The starting design is a 79-residue minibinder that lies along an exposed strand of the Veg protein from Bacillota.

Target sequence: MEKNRTLASIKRDLEGHVGEKVTLRANGGRKKILVNNGVLEGVYPSIFVVRLESDTQRTVTYSYSDVLTKTVQLYFAG

Starting design: MLKKLTLKELEKAFKEGVKTNPKYKKYSKKYLKLLRKAYKKYEKKGGTIEYKQSENFNDNSLASIAFELIFFLKKVLKR

A model of the two together, with the target as the first chain:
Amino acid sequence: MEKNRTLASIKRDLEGHVGEKVTLRANGGRKKILVNNGVLEGVYPSIFVVRLESDTQRTVTYSYSDVLTKTVQLYFAG
Amino acid sequence: MLKKLTLKELEKAFKEGVKTNPKYKKYSKKYLKLLRKAYKKYEKKGGTIEYKQSENFNDNSLASIAFELIFFLKKVLKR
């Protein structure tokens, strides 16, 4: 499954983690790595939303393409 | 880099995406009104929405993203 990921498989994987703590690692370009911790708030047909731990009033929206291209990487602690 | 997703950006994205995807055209005025109301209420409560500015946002996906954010906003405003 990991070797030939699709947008649908990524969405399906994330659906199993809704409500779980997640670490987001994003390559910001220009030698910047952005790390954010949060909770996977919701999974939707085209996007998913993460609520940030540092400020629970902040949410971040990503597309599944962002995961497929590794523009953002998700790590679940379980 | 994360960027704040403003109401103006969401409205623009929704309108542009509707032009290229007839799936959303039927109820576009209704959903745009709901988006405005929900976003303003969420923002008044101090909430923000941020997104990764990337080439992965295109007109078709932006409309669906805006539409789906209506459901997200309605969920969080129930709390």

The binder's second strand pairs with the target through backbone hydrogen bonds, from T48 and E50 to target Q57, T59 and T61. E50 also forms a salt bridge with target R58. Alongside, the binder's third helix sets E68 against the target's Y44 to I47 stretch and F72 against target E41, Y44, V49 and T59.

Every structure and binding outcome here comes from computation, not experiment. Each design swaps binder residues in the reference, the best design so far, and only an improvement replaces it.

The first design pits N56->R/E68->N against the starting reference, and predicted binding is a tie. R56 gives up the contact with target S65. The shorter N68 still lies against target Y44 to I47, keeping a hydrogen bond to the target's S46 backbone but losing the others. A negative charge at 68 therefore seems dispensable here.

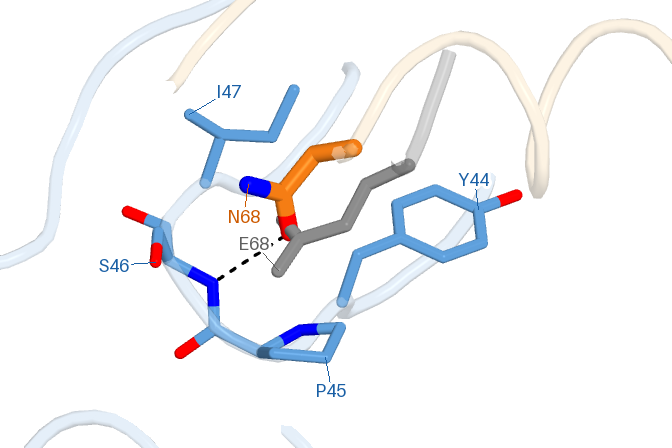
E68->N beside target Y44, P45, S46 and I47, with the old side chain gray, the new one orange and target residues blue. Throughout, dashed lines are the polar contacts of just the one model drawn; the description keeps to bonds found in a majority of the models.

The S28->E/D59->P/I65->M design is predicted to perform on par with the reference. Positions 28 and 59 make no lasting contact with the target. Methionine at 65 keeps the packing on target I47 and also reaches target T61, but the combination brings no gain and is set aside.

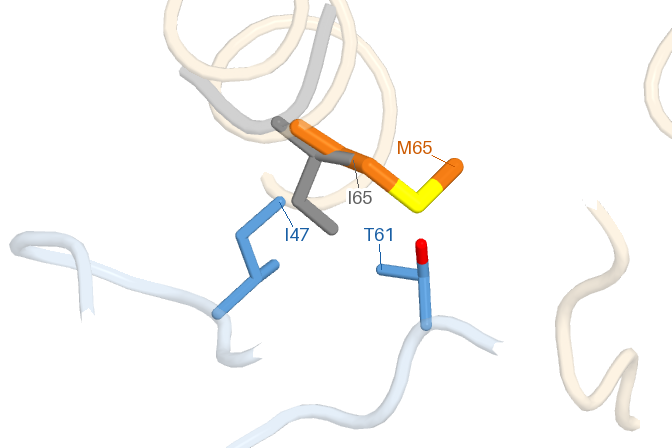
I65->M with target I47 and T61.

Introducing E50->P/R79->L is expected to lower binding sharply, and no reliable bound arrangement emerges. Proline lacks the backbone NH needed for strand pairing, a likely problem at 50. The swaps also remove the charges that paired with target R58 and E41, so the cause is not isolated.

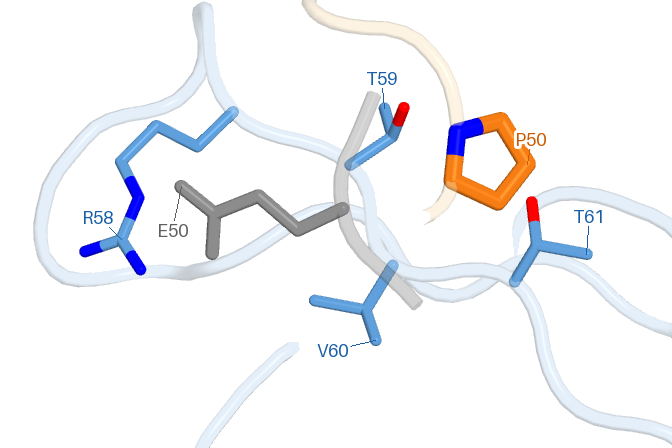
E50->P laid onto the earlier pose, with target R58, T59, V60 and T61.

I49->A/F72->W is computed to be strongly affinity-lowering, with no convincing placement on the target. I49 only grazed target T59 and T61, whereas F72 sat among several target side chains. Tryptophan may be too bulky for that site, or alanine may weaken the binder's strand.

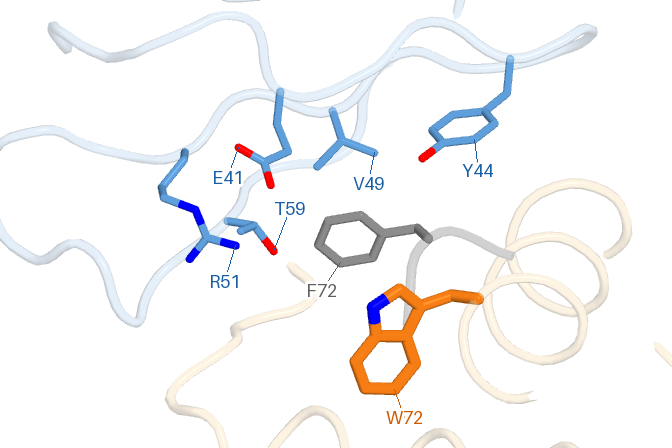
F72->W laid onto the earlier pose, with target E41, Y44, V49, R51 and T59.

Against the reference, M1->Q/K52->H wins on predicted affinity, and both swaps carry forward. Position 1 only skims the target either way. K52 rested against target A26, Y62 and T71, while H52 meets target Y62, T71 and V72 and adds a backbone hydrogen bond with target T61. Longer strand pairing plausibly helps, though neither swap is tested alone. Meanwhile, binder I65 gains target T61 and binder L69 leaves target I47.

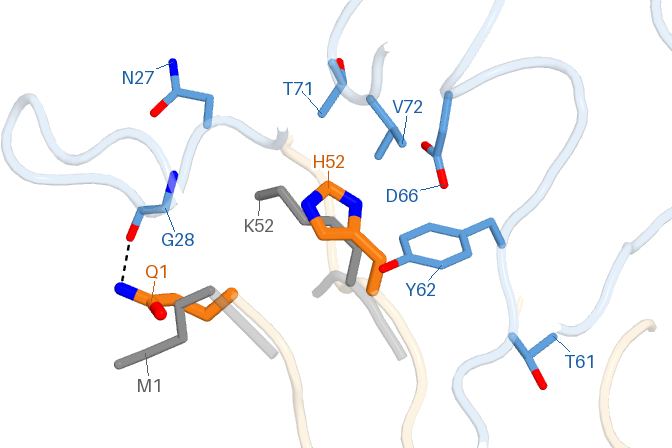
K52->H and M1->Q with target N27, G28, T61, Y62, D66, T71 and V72.

With L2->V/K45->A, the advantage in predicted binding goes to the reference. V2 touches target V60 as leucine did, and position 45 stays in glancing contact with target Q57. Both side chains shrink, but the contacts do not explain the loss.

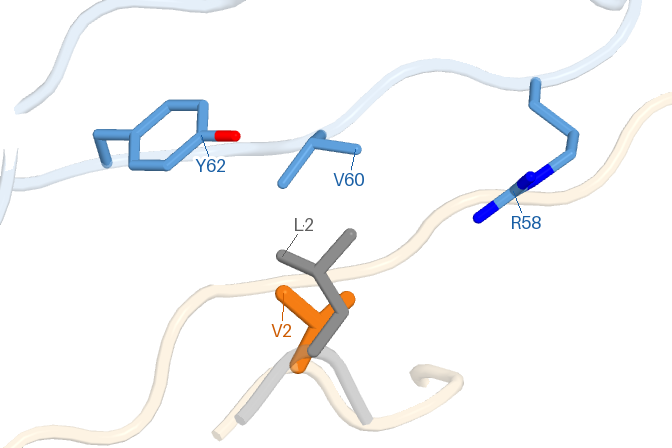
L2->V with target R58, V60 and Y62.

The Y42->H/Y51->S/F72->I design is predicted to perform worse than the reference, and its position on the target is uncertain. Both tyrosines made only light contact, while F72 was well packed. Isoleucine may cover the patch around target Y44 and V49 less well than a flat ring, but losing the tyrosines could matter too.

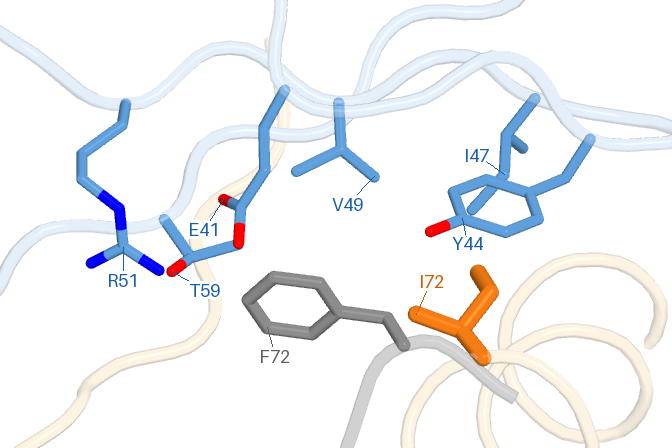
F72->I with target E41, Y44, I47, V49, R51 and T59.

Introducing G47->I/H52->F is expected to weaken binding greatly, leaving no dependable model of the complex. G47 only brushed target Q57, and a beta-branched residue may strain its loop. Phenylalanine at 52 replaces a polar ring with a larger, nonpolar one, which may fit poorly beside target Y62.

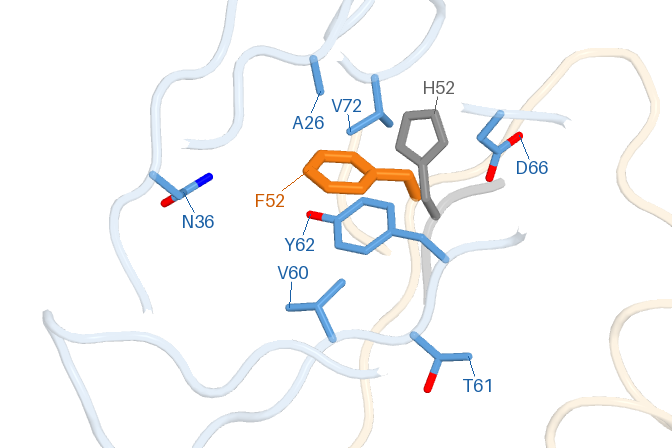
H52->F laid onto the earlier pose, with target residues including T61, Y62, D66 and V72.

N56->I/F72->M comes out as strongly affinity-lowering in the prediction, without a settled binding mode. N56 was only just in reach of target T69. Methionine keeps position 72 hydrophobic but loses the rigid ring, so shape may count there, although a greasy residue in the loop at 56 could also be responsible.

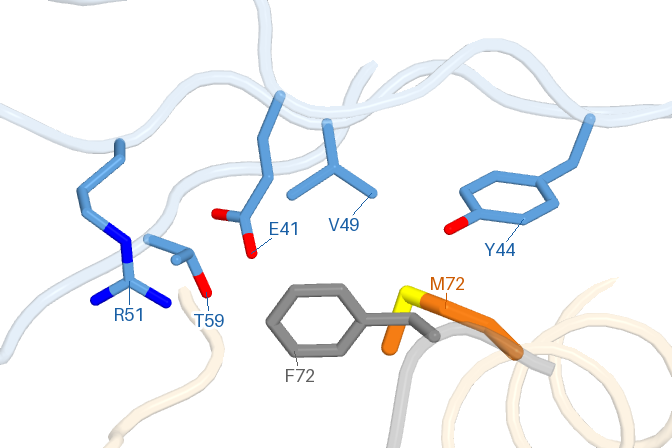
F72->M with target E41, Y44, V49, R51 and T59.

Against the reference, E50->P/I65->S/E68->L loses heavily on predicted affinity and cannot be placed reliably. Proline again enters the paired strand, serine shrinks the side chain that met target T61, and leucine cannot make glutamate's hydrogen bonds to target S46 and I47. Any of these could contribute.

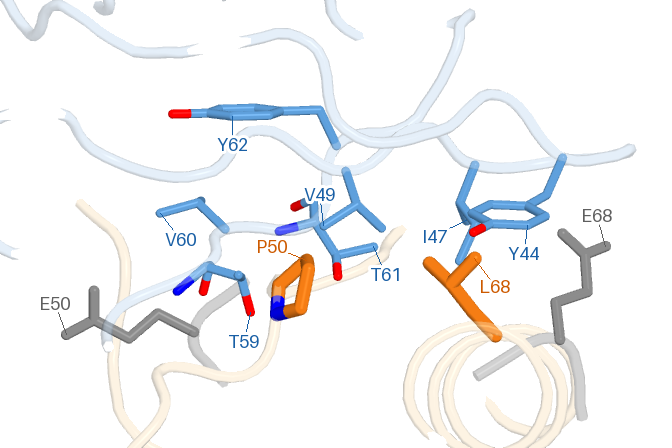
E68->L and E50->P laid onto the earlier pose, with target residues including Y44, I47, T59 and T61.

With G47->Y/I65->M, the advantage in predicted binding goes to the new design, which becomes the reference. Tyrosine rests against target Q57, which glycine hardly reached, and methionine spans target I47 and T61. Binder L69 regains target I47, and binder N56 hydrogen-bonds to target T69. Broader packing probably helps. M65 appeared earlier in a tie, but with different partners, so neither swap can claim the gain alone.

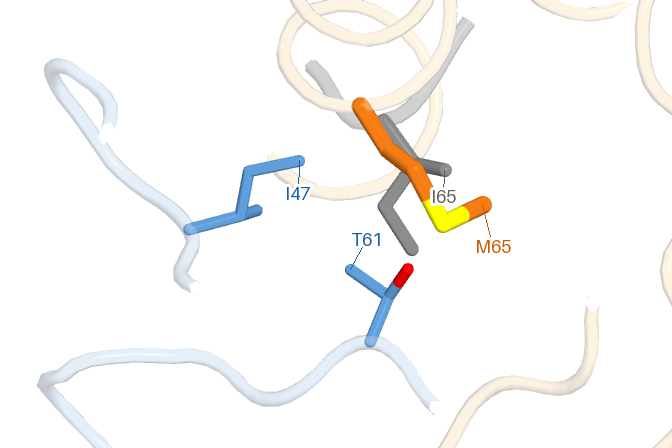
I65->M with target I47 and T61.

The Y47->F/H52->R/F72->H design is predicted to perform far worse than the reference. F47 keeps the contact with target Q57. R52 forms a salt bridge with target D66, where histidine had a hydrogen bond, but loses the backbone bond to target T61. H72 gains hydrogen bonds to target E41 and Y44 while leaving target T59. Binder S54 and N56 also lose their bonds to target D66 and T69. The new polar contacts apparently fail to repay what is lost.

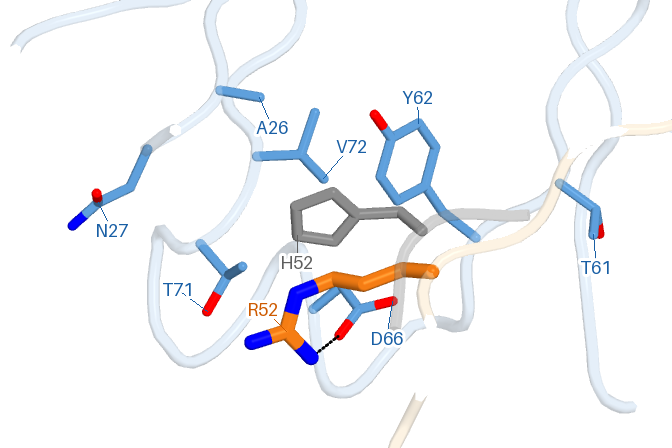
H52->R with target residues including T61, Y62, D66, T71 and V72.

Introducing N56->Q/L69->F is expected to reduce binding steeply, and no trustworthy complex results. N56 had a hydrogen bond to target T69, and L69 lay against target I47. Both swaps keep the general chemistry but add size, suggesting that at least one site has little room to spare.

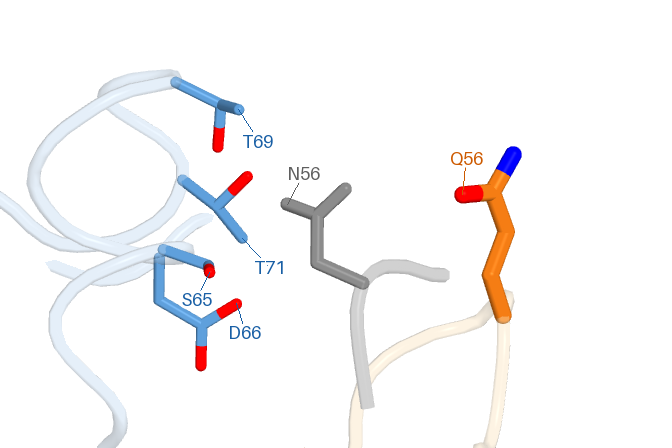
N56->Q laid onto the earlier pose, with target S65, D66, T69 and T71.

I49->R/E68->A is modelled as strongly affinity-lowering, with no clear docking position. Alanine cannot make the side-chain hydrogen bonds to target S46 and I47, which asparagine partly preserved. Arginine also puts a charge at a strand position that scarcely met the target and may instead support the binder's fold.

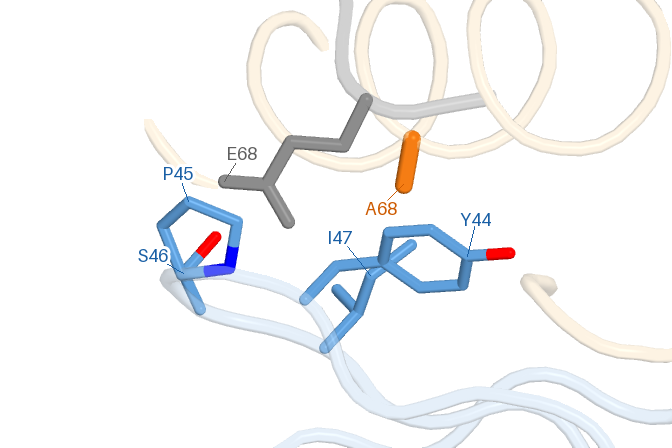
E68->A laid onto the earlier pose, with target Y44, P45, S46 and I47.

Against the reference, A13->L/D59->E/R79->Q wins on predicted affinity, and all three swaps are kept. None of these positions holds a steady target contact before or after, as R79's original salt bridge is already absent. Binder N56 gains a hydrogen bond to target D66. The contacts offer no direct explanation, though an effect through the binder's own structure is possible.

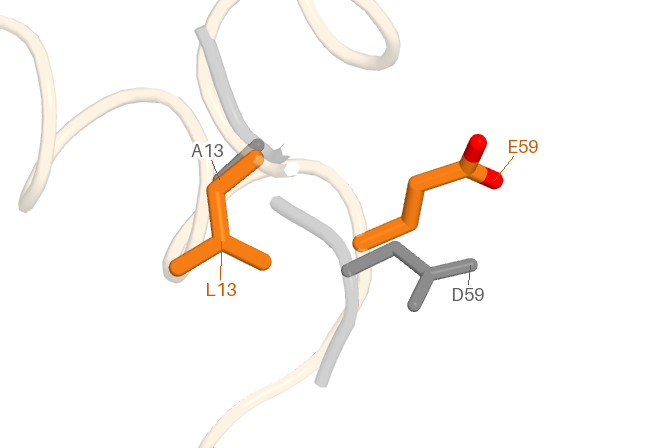
A13->L and D59->E, with no target residue close enough to draw.

With E43->Q/L69->I, the reference has a large advantage in predicted binding. Position 43 stays off the interface, while I69 only grazes target I47, where leucine was packed. Binder N56 loses its hydrogen bonds to target D66 and T69, and binder H52 shifts from target V72 to T71. Moving the branch point at 69 may alter how the whole binder sits.

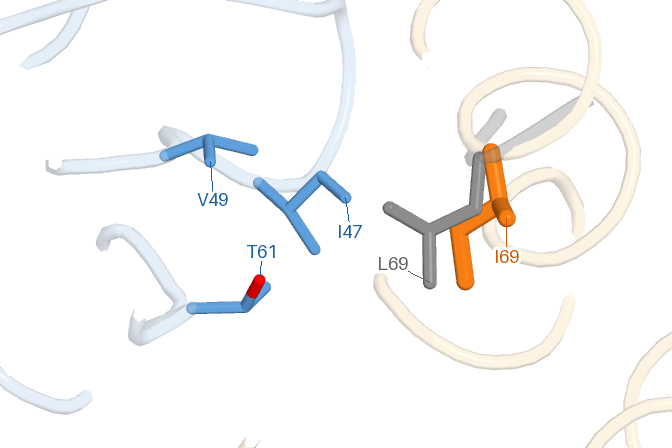
L69->I with target I47, V49 and T61.

The Y47->R/E50->L/F72->L design is predicted to perform much worse than the reference and finds no well-defined seat. It removes the ring against target Q57, the charge paired with target R58 and the ring beside target Y44. Each is a plausible cost, but they cannot be separated.

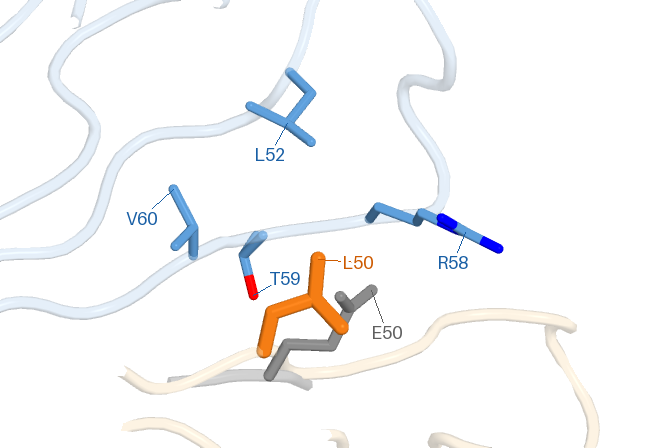
E50->L with target L52, R58, T59 and V60.

Introducing L62->Q/K75->E is expected to lower binding. Position 62 has no stable target contact either way, and E75 loses lysine's faint touch on target Y44. Elsewhere, contacts shuffle, and binder S54 loses its hydrogen bond to target D66. The new acid might be repelled by target E41, or glutamine might loosen the binder's core.

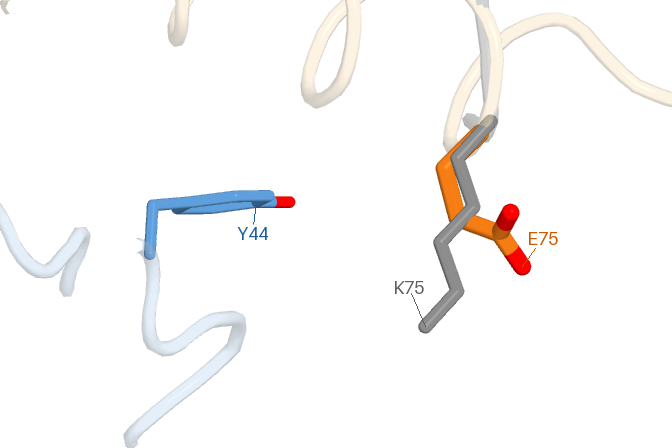
K75->E with target Y44.

E50->M/E68->D is computed to be strongly affinity-lowering. M50 keeps its backbone pairing and lies against target R58 and V60, but the salt bridge is gone. D68 still bonds to the backbone of target S46 and I47 but loses the bond to that serine's side chain, while binder S64 gains one. Binder H52 loses its bonds to target T61 and D66. Charge at 50, reach at 68 or both may help keep the interface aligned.

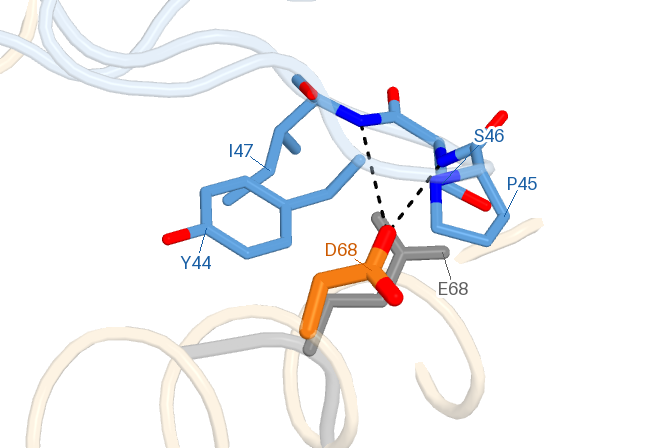
E68->D with target Y44, P45, S46 and I47.

The best design overall carries M1->Q/A13->L/G47->Y/K52->H/D59->E/I65->M/R79->Q. It is predicted to bind far better than the start, with a confidently modelled interface.

Final design: QLKKLTLKELEKLFKEGVKTNPKYKKYSKKYLKLLRKAYKKYEKKGYTIEYHQSENFNENSLASMAFELIFFLKKVLKQ

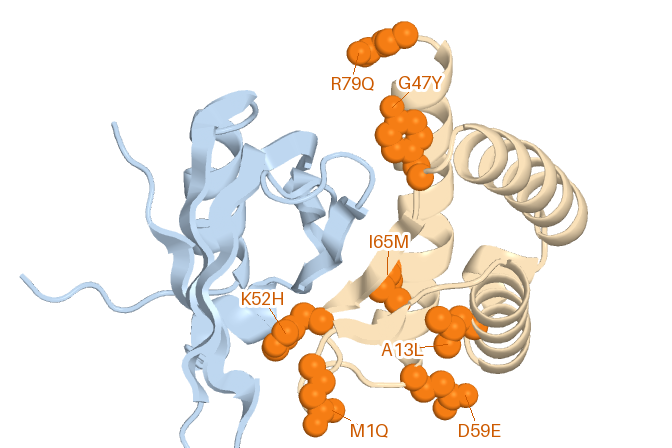
The final complex, with the target pale blue, the binder pale orange and side chains that differ from the start as orange spheres.

For this target, the predictions favor a binder strand whose backbone at 48, 50 and 52 pairs with target Q57, T59 and T61. The preferred side chains are glutamate at 50, facing target R58, and histidine at 52, beside target Y62 and D66. At one end of the strand, tyrosine at 47 covers target Q57. At the other, small polar residues at 54 and 56 offer hydrogen bonds to target D66 and T69.

On the helix, they favor methionine at 65 and leucine at 69 against target I47, and phenylalanine at 72 against target Y44 and V49. Position 68 suits a side chain that can hydrogen-bond to the target's S46 loop: glutamate is retained, and asparagine is tolerated in one combination.

The predictions argue against proline in the paired strand, losing the acid at 50, a nonpolar residue at 68, and reshaping L69 or F72, even conservatively. Every design that replaces E50, L69 or F72 fares worse, although swaps always come in groups, so these are recurring patterns rather than isolated effects.